PNO1 is a eukaryotic protein involved in pre-rRNA processing. The site considered here combined a helical surface of aromatic, aliphatic and polar side chains with neighboring strands and loops, and the binder was a helical miniprotein of 63 residues.

Target sequence: MDTDVISPQQVELTAEEVKQNNDVEMKSEKPDFAPLKASELNGGKKEFRRVLIPPHRMTPLKNNWLKIYTPLVQHMKLQVKMNLKKKAVEIKSSKYTEDLGAIQKGHDFVRAFALGFEVEDAIALLRLDDLYIDTFEIKDVKTLHGDHLSRAIGRIAGKNGKTKFAIENASRTRIVVADTKIHVLGSYQNIRIAKNAISSLIMGSPPGKVYSHLRNVSSRIRERF

Starting binder: MKELTFEEKLEMIQSIYDEIGDAEEAKRIFLYRLSSERGQWLDYVENVRLMKEFDEYVKRKKQ

Structure prediction before any mutation:
């Protein structure tokens, strides 16, 4: 799926809001009939989400629990708890929850952490509506096996992670390499830029060539803004 | 397990702090145990009140 329309977002690691639905109650209900309030759109029902946590992410979850818990409860006014039996984080709305999209933003934040993003990177999903996570496999770009697959994974990370870091900075994204899956967090357009760079590395392009092309594309994007 | 009252939750986090001497770590441990061992939710108002009262307790201990 490809949407070429780009929101004018300026924040680093920015994404365009996925939903435009602010709580319209703050707008003063001038006409009785339109627009509908957030609670009327939700049908007034309580929302619940469960985010499964891979076993290898459970210890990071415990170690970062305060950093994960606090924004969900204090900023989004959700209720959250850890369910060790199901290896999940459970989130529900409360009577204090104001934002129509709060539970989905909370879900996406915790899911990003479960995928391997650091809390500091994932937290932007709570504050911005135009951030997404795109996941693709190396096989989606090129069929590779054995040593060739291992070398492709290594090229994406680079020595001491330098290649990944360079792509992240140039494209204003965050990237997690989880075995043969690659997760990219950012705005729609920035994700496209990062995916093109990663795809080139998978196809065997030298890092220097990938960086040159990345800089050219990034310059043209900045000119449009 | 029986649901903890607000006062029992406050005593729990204070007891953790008394043992380890680190306020932020006590909060993390408390929130972890409340969820994982006791299976309890803490809503926005309870959280704000509990953390405020705990912060005051920490200030008194540090005089």
């Amino acid at each position: 799926m490809d949407t070429d329309v780009i929101s004018p977002q300026q924040v680093e690691l920015t994404a365009e809001e996925v939903k435009q639905n602010n709580d319209v109650e703050m707008k003063s209900e001038k006409p009785d009939f339109a627009p509908l309030k957030a609670s009327e759109l939700n049908g007034g029902k309580k929302e619940f989400r469960r985010v499964l946590i891979p076993p290898h992410r459970m210890t990071p979850l415990k170690n970062n629990w305060l950093k994960i818990y606090t924004p969900l409860v204090q900023h989004m006014k959700l209720q959250v708890k850890m369910n060790l039996k199901k290896k999940a984080v459970e989130i529900k709305s409360s009577k204090y929850t104001e934002d129509l999209g709060a539970i989905q933003k909370g879900h996406d934040f915790v899911r990003a952490f479960a995928l391997g993003f650091e809390v500091e990177d994932a937290i932007a999903l709570l504050r911005l509506d135009d951030l997404y996570i795109d996941t693709f496999e190396i096989k989606d770009v090129k069929t590779l096996h054995g040593d060739h697959l291992s070398r492709a994974i290594g090229r994406i990370a680079g020595k001491n992670g330098k290649t990944k870091f360079a792509i992240e900075n140039a494209s204003r994204t965050r990237i997690v390499v989880a075995d043969t899956k690659i997760h990219v967090l950012g705005s729609y357009q920035n994700i496209r830029i990062a995916k093109n760079a990663i795809s080139s590395l998978i196809m065997g392009s030298p890092p220097g060539k990938v960086y040159s092309h990345l800089r050219n594309v990034s310059s043209r994007i900045r000119e449009r803004f | 397990m029986k649901e903890l009252t607000f006062e029992e939750k406050l005593e729990m986090i204070q007891s953790i702090y008394d043992e380890i001497g680190d306020a932020e770590e006590a909060k993390r441990i408390f929130l972890y145990r409340l969820s994982s061992e006791r299976g309890q939710w803490l809503d926005y108002v309870e959280n704000v009140r509990l953390m405020k009262e705990f912060d005051e307790y920490v200030k008194r201990k540090k005089q």

All structures and changes in binding were computational predictions, and none was checked by experiment.

In the starting model, the binder met PNO1 through helix 2, helix 3 and the loop between them. Each trial made one replacement in the incumbent, the best design so far, and was judged against it.

## Trial 1: S36->V

Predicted binding was unchanged by S36->V in helix 2. Serine touched target L84, while the more hydrophobic valine also reached W65 and M82. Binder S35 gained contacts too, but K27 and R28 lost some, which may have offset the gains. Serine was retained.

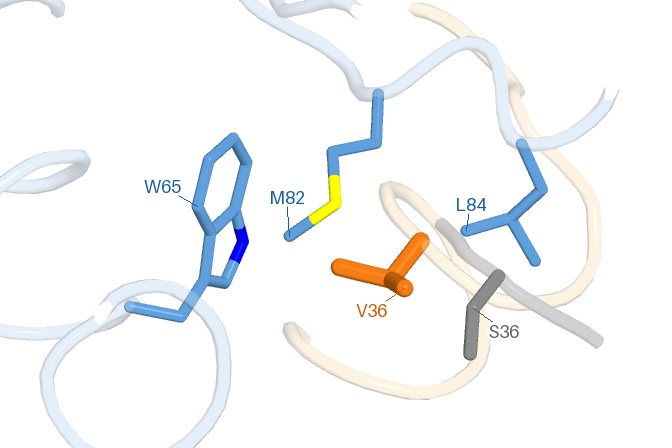
S36->V, with the old side chain in gray, the new one in orange, and target W65, M82 and L84 in blue. Only one of the repeated predictions is pictured each time, with dashes for its possible hydrogen bonds; the text follows the consensus of the predictions, so the two can differ.

## Trial 2: Y44->H

The replacement Y44->H in helix 3 was predicted to boost binding greatly. Tyrosine lay against target Q74, K77 and Y96, whereas histidine lay against V73 and K77. Elsewhere, binder Y32 and L42 reached target W65 and binder S36 reached target M82, although binder D43 and N47 lost contacts. The shorter side chain may have let the binder settle more closely against that hydrophobic patch. This variant became the incumbent.

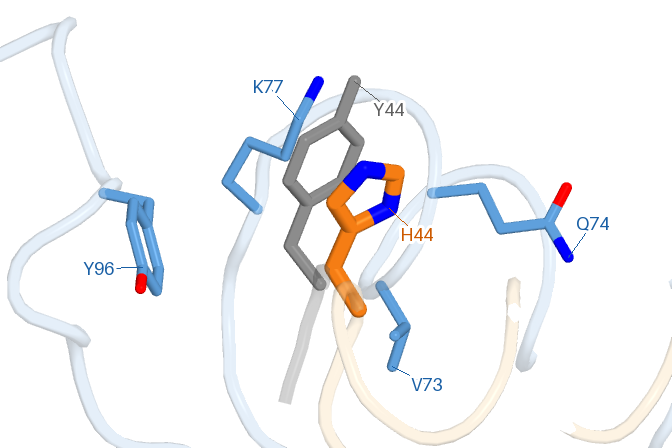
Y44->H beside target V73, Q74, K77 and Y96.

## Trial 3: Y32->W

The calculation favored Y32->W in helix 2. Tryptophan kept tyrosine's contacts with target K62, W65 and M82 and added L61, suggesting that its larger ring covered this mostly nonpolar surface better. Hydrogen bonds also appeared from binder S35 to target W65 and from binder H44 to the backbone of target V73. W32 was carried forward.

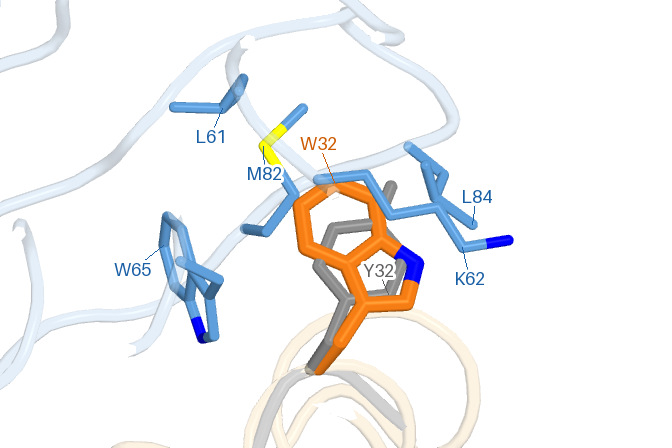
Y32->W, with the old binder laid onto the new pose, near target L61, K62, W65, M82 and L84.

## Trial 4: V45->E

For V45->E in helix 3, the predicted effect was neutral. Both side chains rested on target Y96, and glutamate added a hydrogen bond to it. A charged group must shed some water to make such a bond, which may explain the lack of net benefit. Valine stayed.

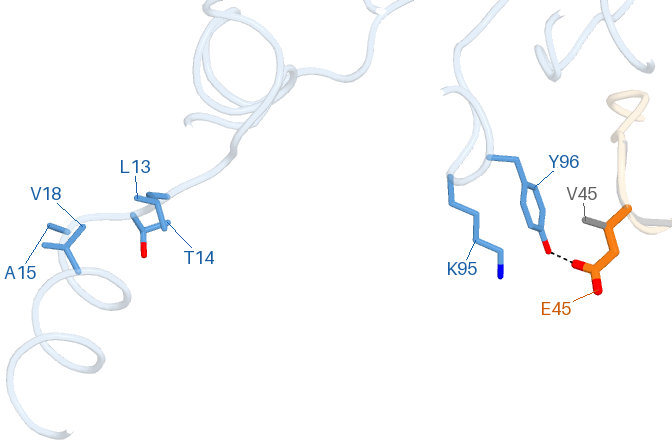
V45->E with target Y96 and nearby residues, including V18 and K95.

## Trial 5: L31->F

L31->F in helix 2 came out level with the incumbent in the prediction. Either residue touched target Y69 and made a hydrogen bond to target W65 through its own backbone. The larger ring found no additional partner, and leucine was kept.

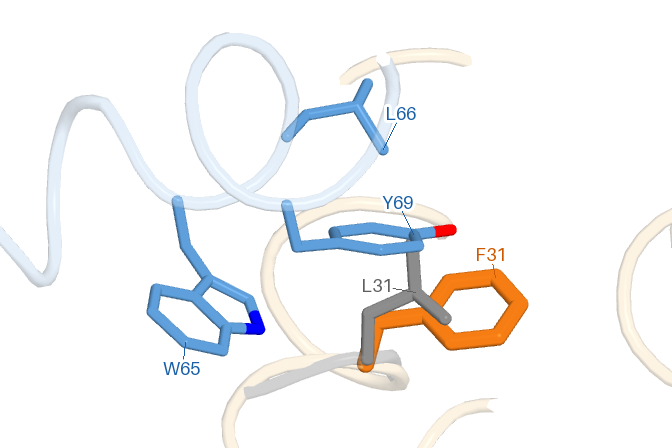
L31->F beside target W65, L66 and Y69.

## Trial 6: R28->T

The replacement R28->T in helix 2 left predicted binding about the same. Arginine hydrogen-bonded to the backbone of target K62 and touched N63 and L66; the much shorter threonine touched only W65. Arginine's contacts therefore appeared replaceable, though the incumbent stood.

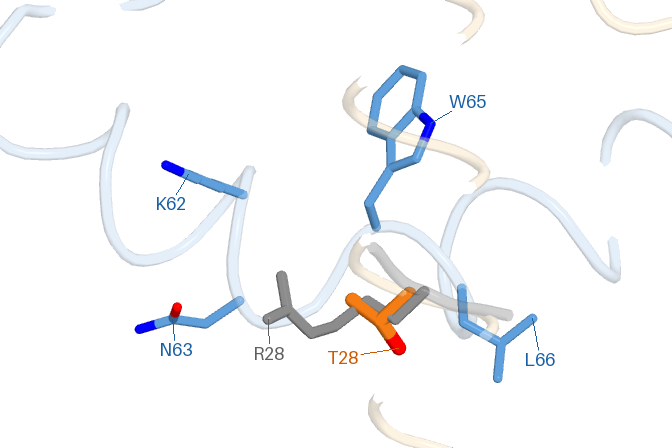
R28->T among target K62, N63, W65 and L66.

## Trial 7: H44->F

The calculation was indifferent to H44->F. Phenylalanine preserved the contacts with target V73, Q74 and K77 but lost the hydrogen bond to the V73 backbone. Since phenylalanine is tyrosine without its hydroxyl, the earlier gain may have come from removing that group more than from any special property of histidine. H44 remained.

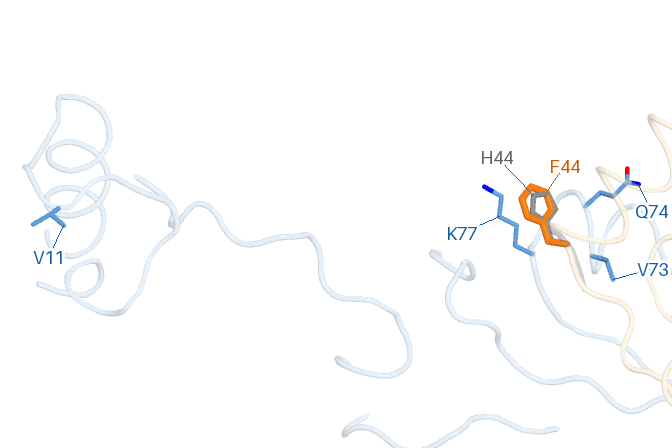
H44->F with target V11, V73, Q74 and K77.

## Trial 8: N47->F

Predicted binding was improved by N47->F in helix 3. Asparagine had touched and hydrogen-bonded to target Y69. Phenylalanine gave up that bond but spread across Y69, T70, V73 and Q74, and burying more of this helical face plausibly outweighed the loss. Among other shifts, binder S35 formed a backbone hydrogen bond with target M82, while binder L42 drew away from target W65 and Y69. F47 joined H44 and W32 in the incumbent.

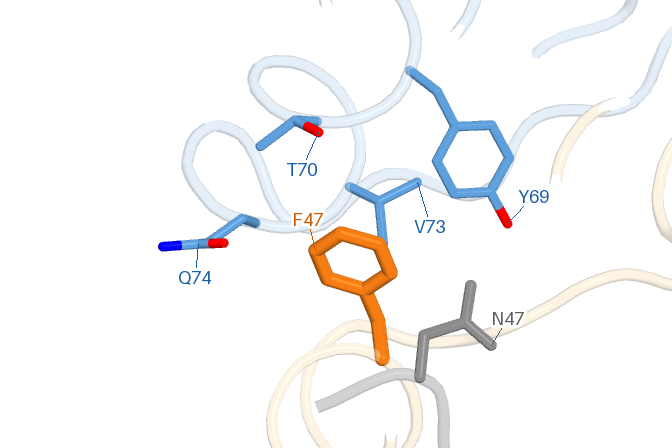
N47->F against target Y69, T70, V73 and Q74.

## Trial 9: G39->E

G39->E in the binder's loop had no clear predicted effect. Glycine only grazed target K81, and glutamate did no more despite its complementary charge. A nearby opposite charge did not ensure a salt bridge, and the replacement was set aside.

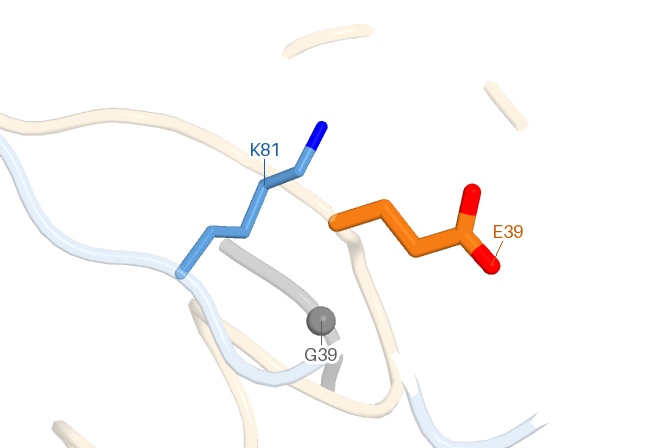
G39->E near target K81.

## Trial 10: L42->M

The loop replacement L42->M tied with the incumbent in the prediction. Leucine made only glancing contact with target Y69, V73, L78 and Q79, while the flexible methionine settled against Y69. Binder H44 gained contacts and binder S35 lost one with target K81, so the changes may have balanced. Leucine was retained.

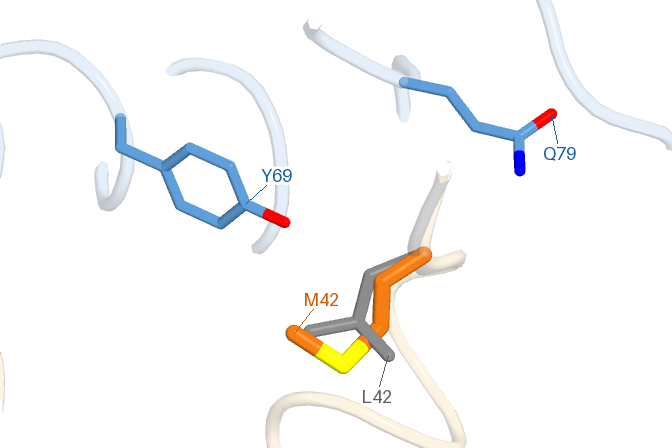
L42->M with target Y69 and Q79.

## Trial 11: F47->L

With F47->L, predicted binding was essentially unchanged. Leucine lost the contact with target T70 but still covered Y69, V73 and Q74. This suggested that the advantage over asparagine came from hydrophobic packing and did not require an aromatic ring. F47 stayed in place.

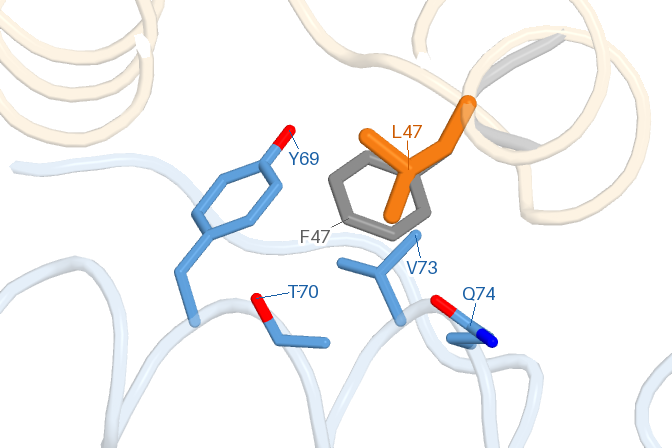
F47->L against target Y69, T70, V73 and Q74.

## Trial 12: W41->Y

W41->Y in the loop was neither favored nor disfavored by the calculation. Tryptophan lay across the target's strands, touching F48, Q79, V80, K81, E90 and K92. Tyrosine lost F48 and E90 but held the rest, so a smaller aromatic ring seemed sufficient. The incumbent kept tryptophan.

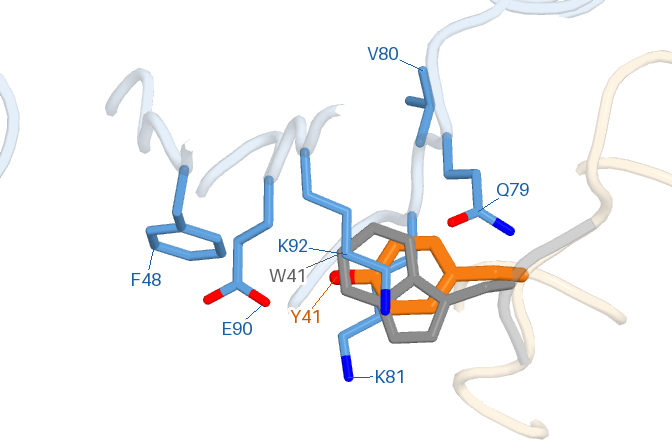
W41->Y with target F48, Q79, V80, K81, E90 and K92.

## Trial 13: L31->F

L31->F, now made alongside binder F47, was neutral in the prediction. Phenylalanine retained leucine's contact with target Y69 and its backbone hydrogen bond to W65, and this time also reached L66. The added contact brought no evident advantage, and leucine remained.

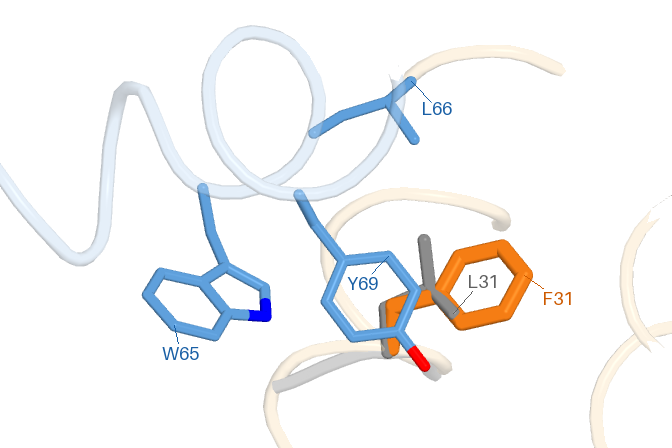
L31->F near target W65, L66 and Y69.

## Trial 14: G39->Y

Predicted binding held steady with G39->Y. Where glycine had scarcely reached target K81, tyrosine lay against K81, M82 and N83 and hydrogen-bonded to N83 and E90. The contacts did not explain why this richer interface fared no better. Glycine was kept.

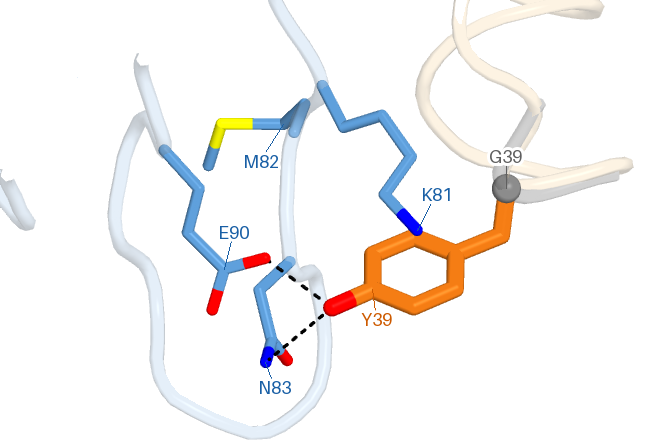
G39->Y beside target K81, M82, N83 and E90.

## Trial 15: L42->I

The calculation placed L42->I on a par with the incumbent. Isoleucine turned leucine's marginal contact with target Y69 into a firmer one, while binder D43 lost touch with target Q79. As with methionine, reshaping this hydrophobic side chain made little difference, and it was not adopted.

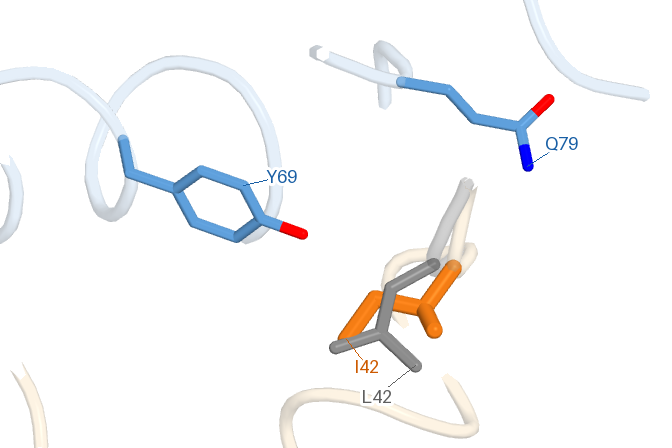
L42->I with target Y69 and Q79.

## Trial 16: G39->K

The predicted effect of G39->K was negligible. Like glycine, lysine merely brushed target K81. Binder S35 lost its hydrogen bonds to target W65 and M82 without apparent cost. With both charges tolerated, electrostatics seemed unimportant at binder position 39, which remained glycine.

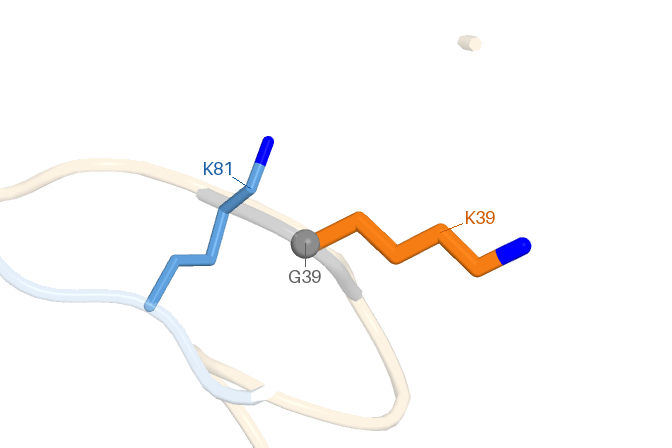
G39->K near target K81.

## Trial 17: H44->E

H44->E came out even in the prediction. Glutamate kept the contacts with target Q74 and K77 and added V73, but lacked histidine's hydrogen bond, which in this incumbent went to the Q74 backbone. Tolerance of such different side chains supported the inference that tyrosine had been a poor fit here. Histidine was retained.

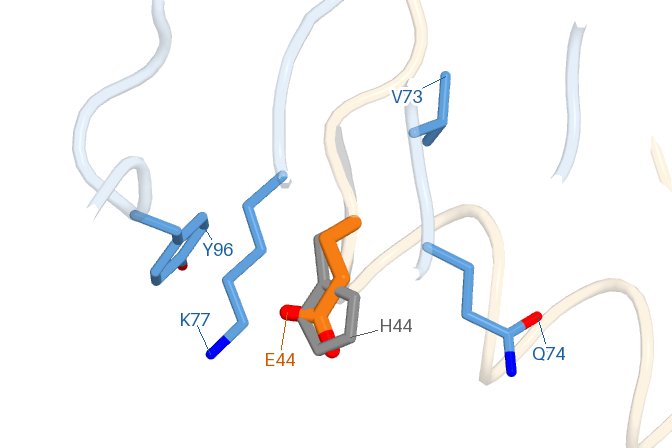
H44->E with target V73, Q74, K77 and Y96.

## What the predictions favored

The best design carried Y32->W, Y44->H and N47->F, and came out far ahead of the start in predicted binding, with a confidently modelled interface.

Final binder: MKELTFEEKLEMIQSIYDEIGDAEEAKRIFLWRLSSERGQWLDHVEFVRLMKEFDEYVKRKKQ

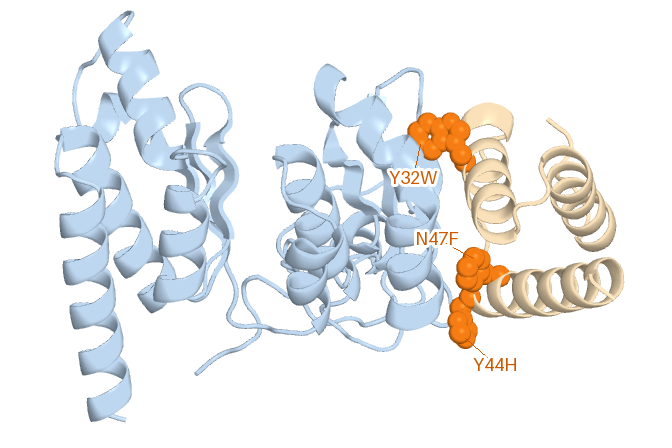
The final complex, with the target in pale blue, the binder in pale orange and the side chains that differ from the start as orange spheres.

On binder helix 2, the predictions favored tryptophan over tyrosine at position 32, facing target L61, K62, W65, M82 and L84. Binder L31 and S35 flanked it with hydrogen bonds to target W65. In the binder's loop, an aromatic residue at position 41 covered the target's strands, with tryptophan and tyrosine serving about equally.

On binder helix 3, they favored a hydrophobic residue at position 47, either phenylalanine or leucine, against target Y69, V73 and Q74. Binder position 44, beside target Q74 and K77, accepted histidine, phenylalanine or glutamate. Binder positions 28, 31, 36, 39, 42 and 45 tolerated the replacements tried, and extra contacts there brought no predicted gain. The choices the calculation disfavored were tyrosine at 32, asparagine at 47 and, above all, tyrosine at 44.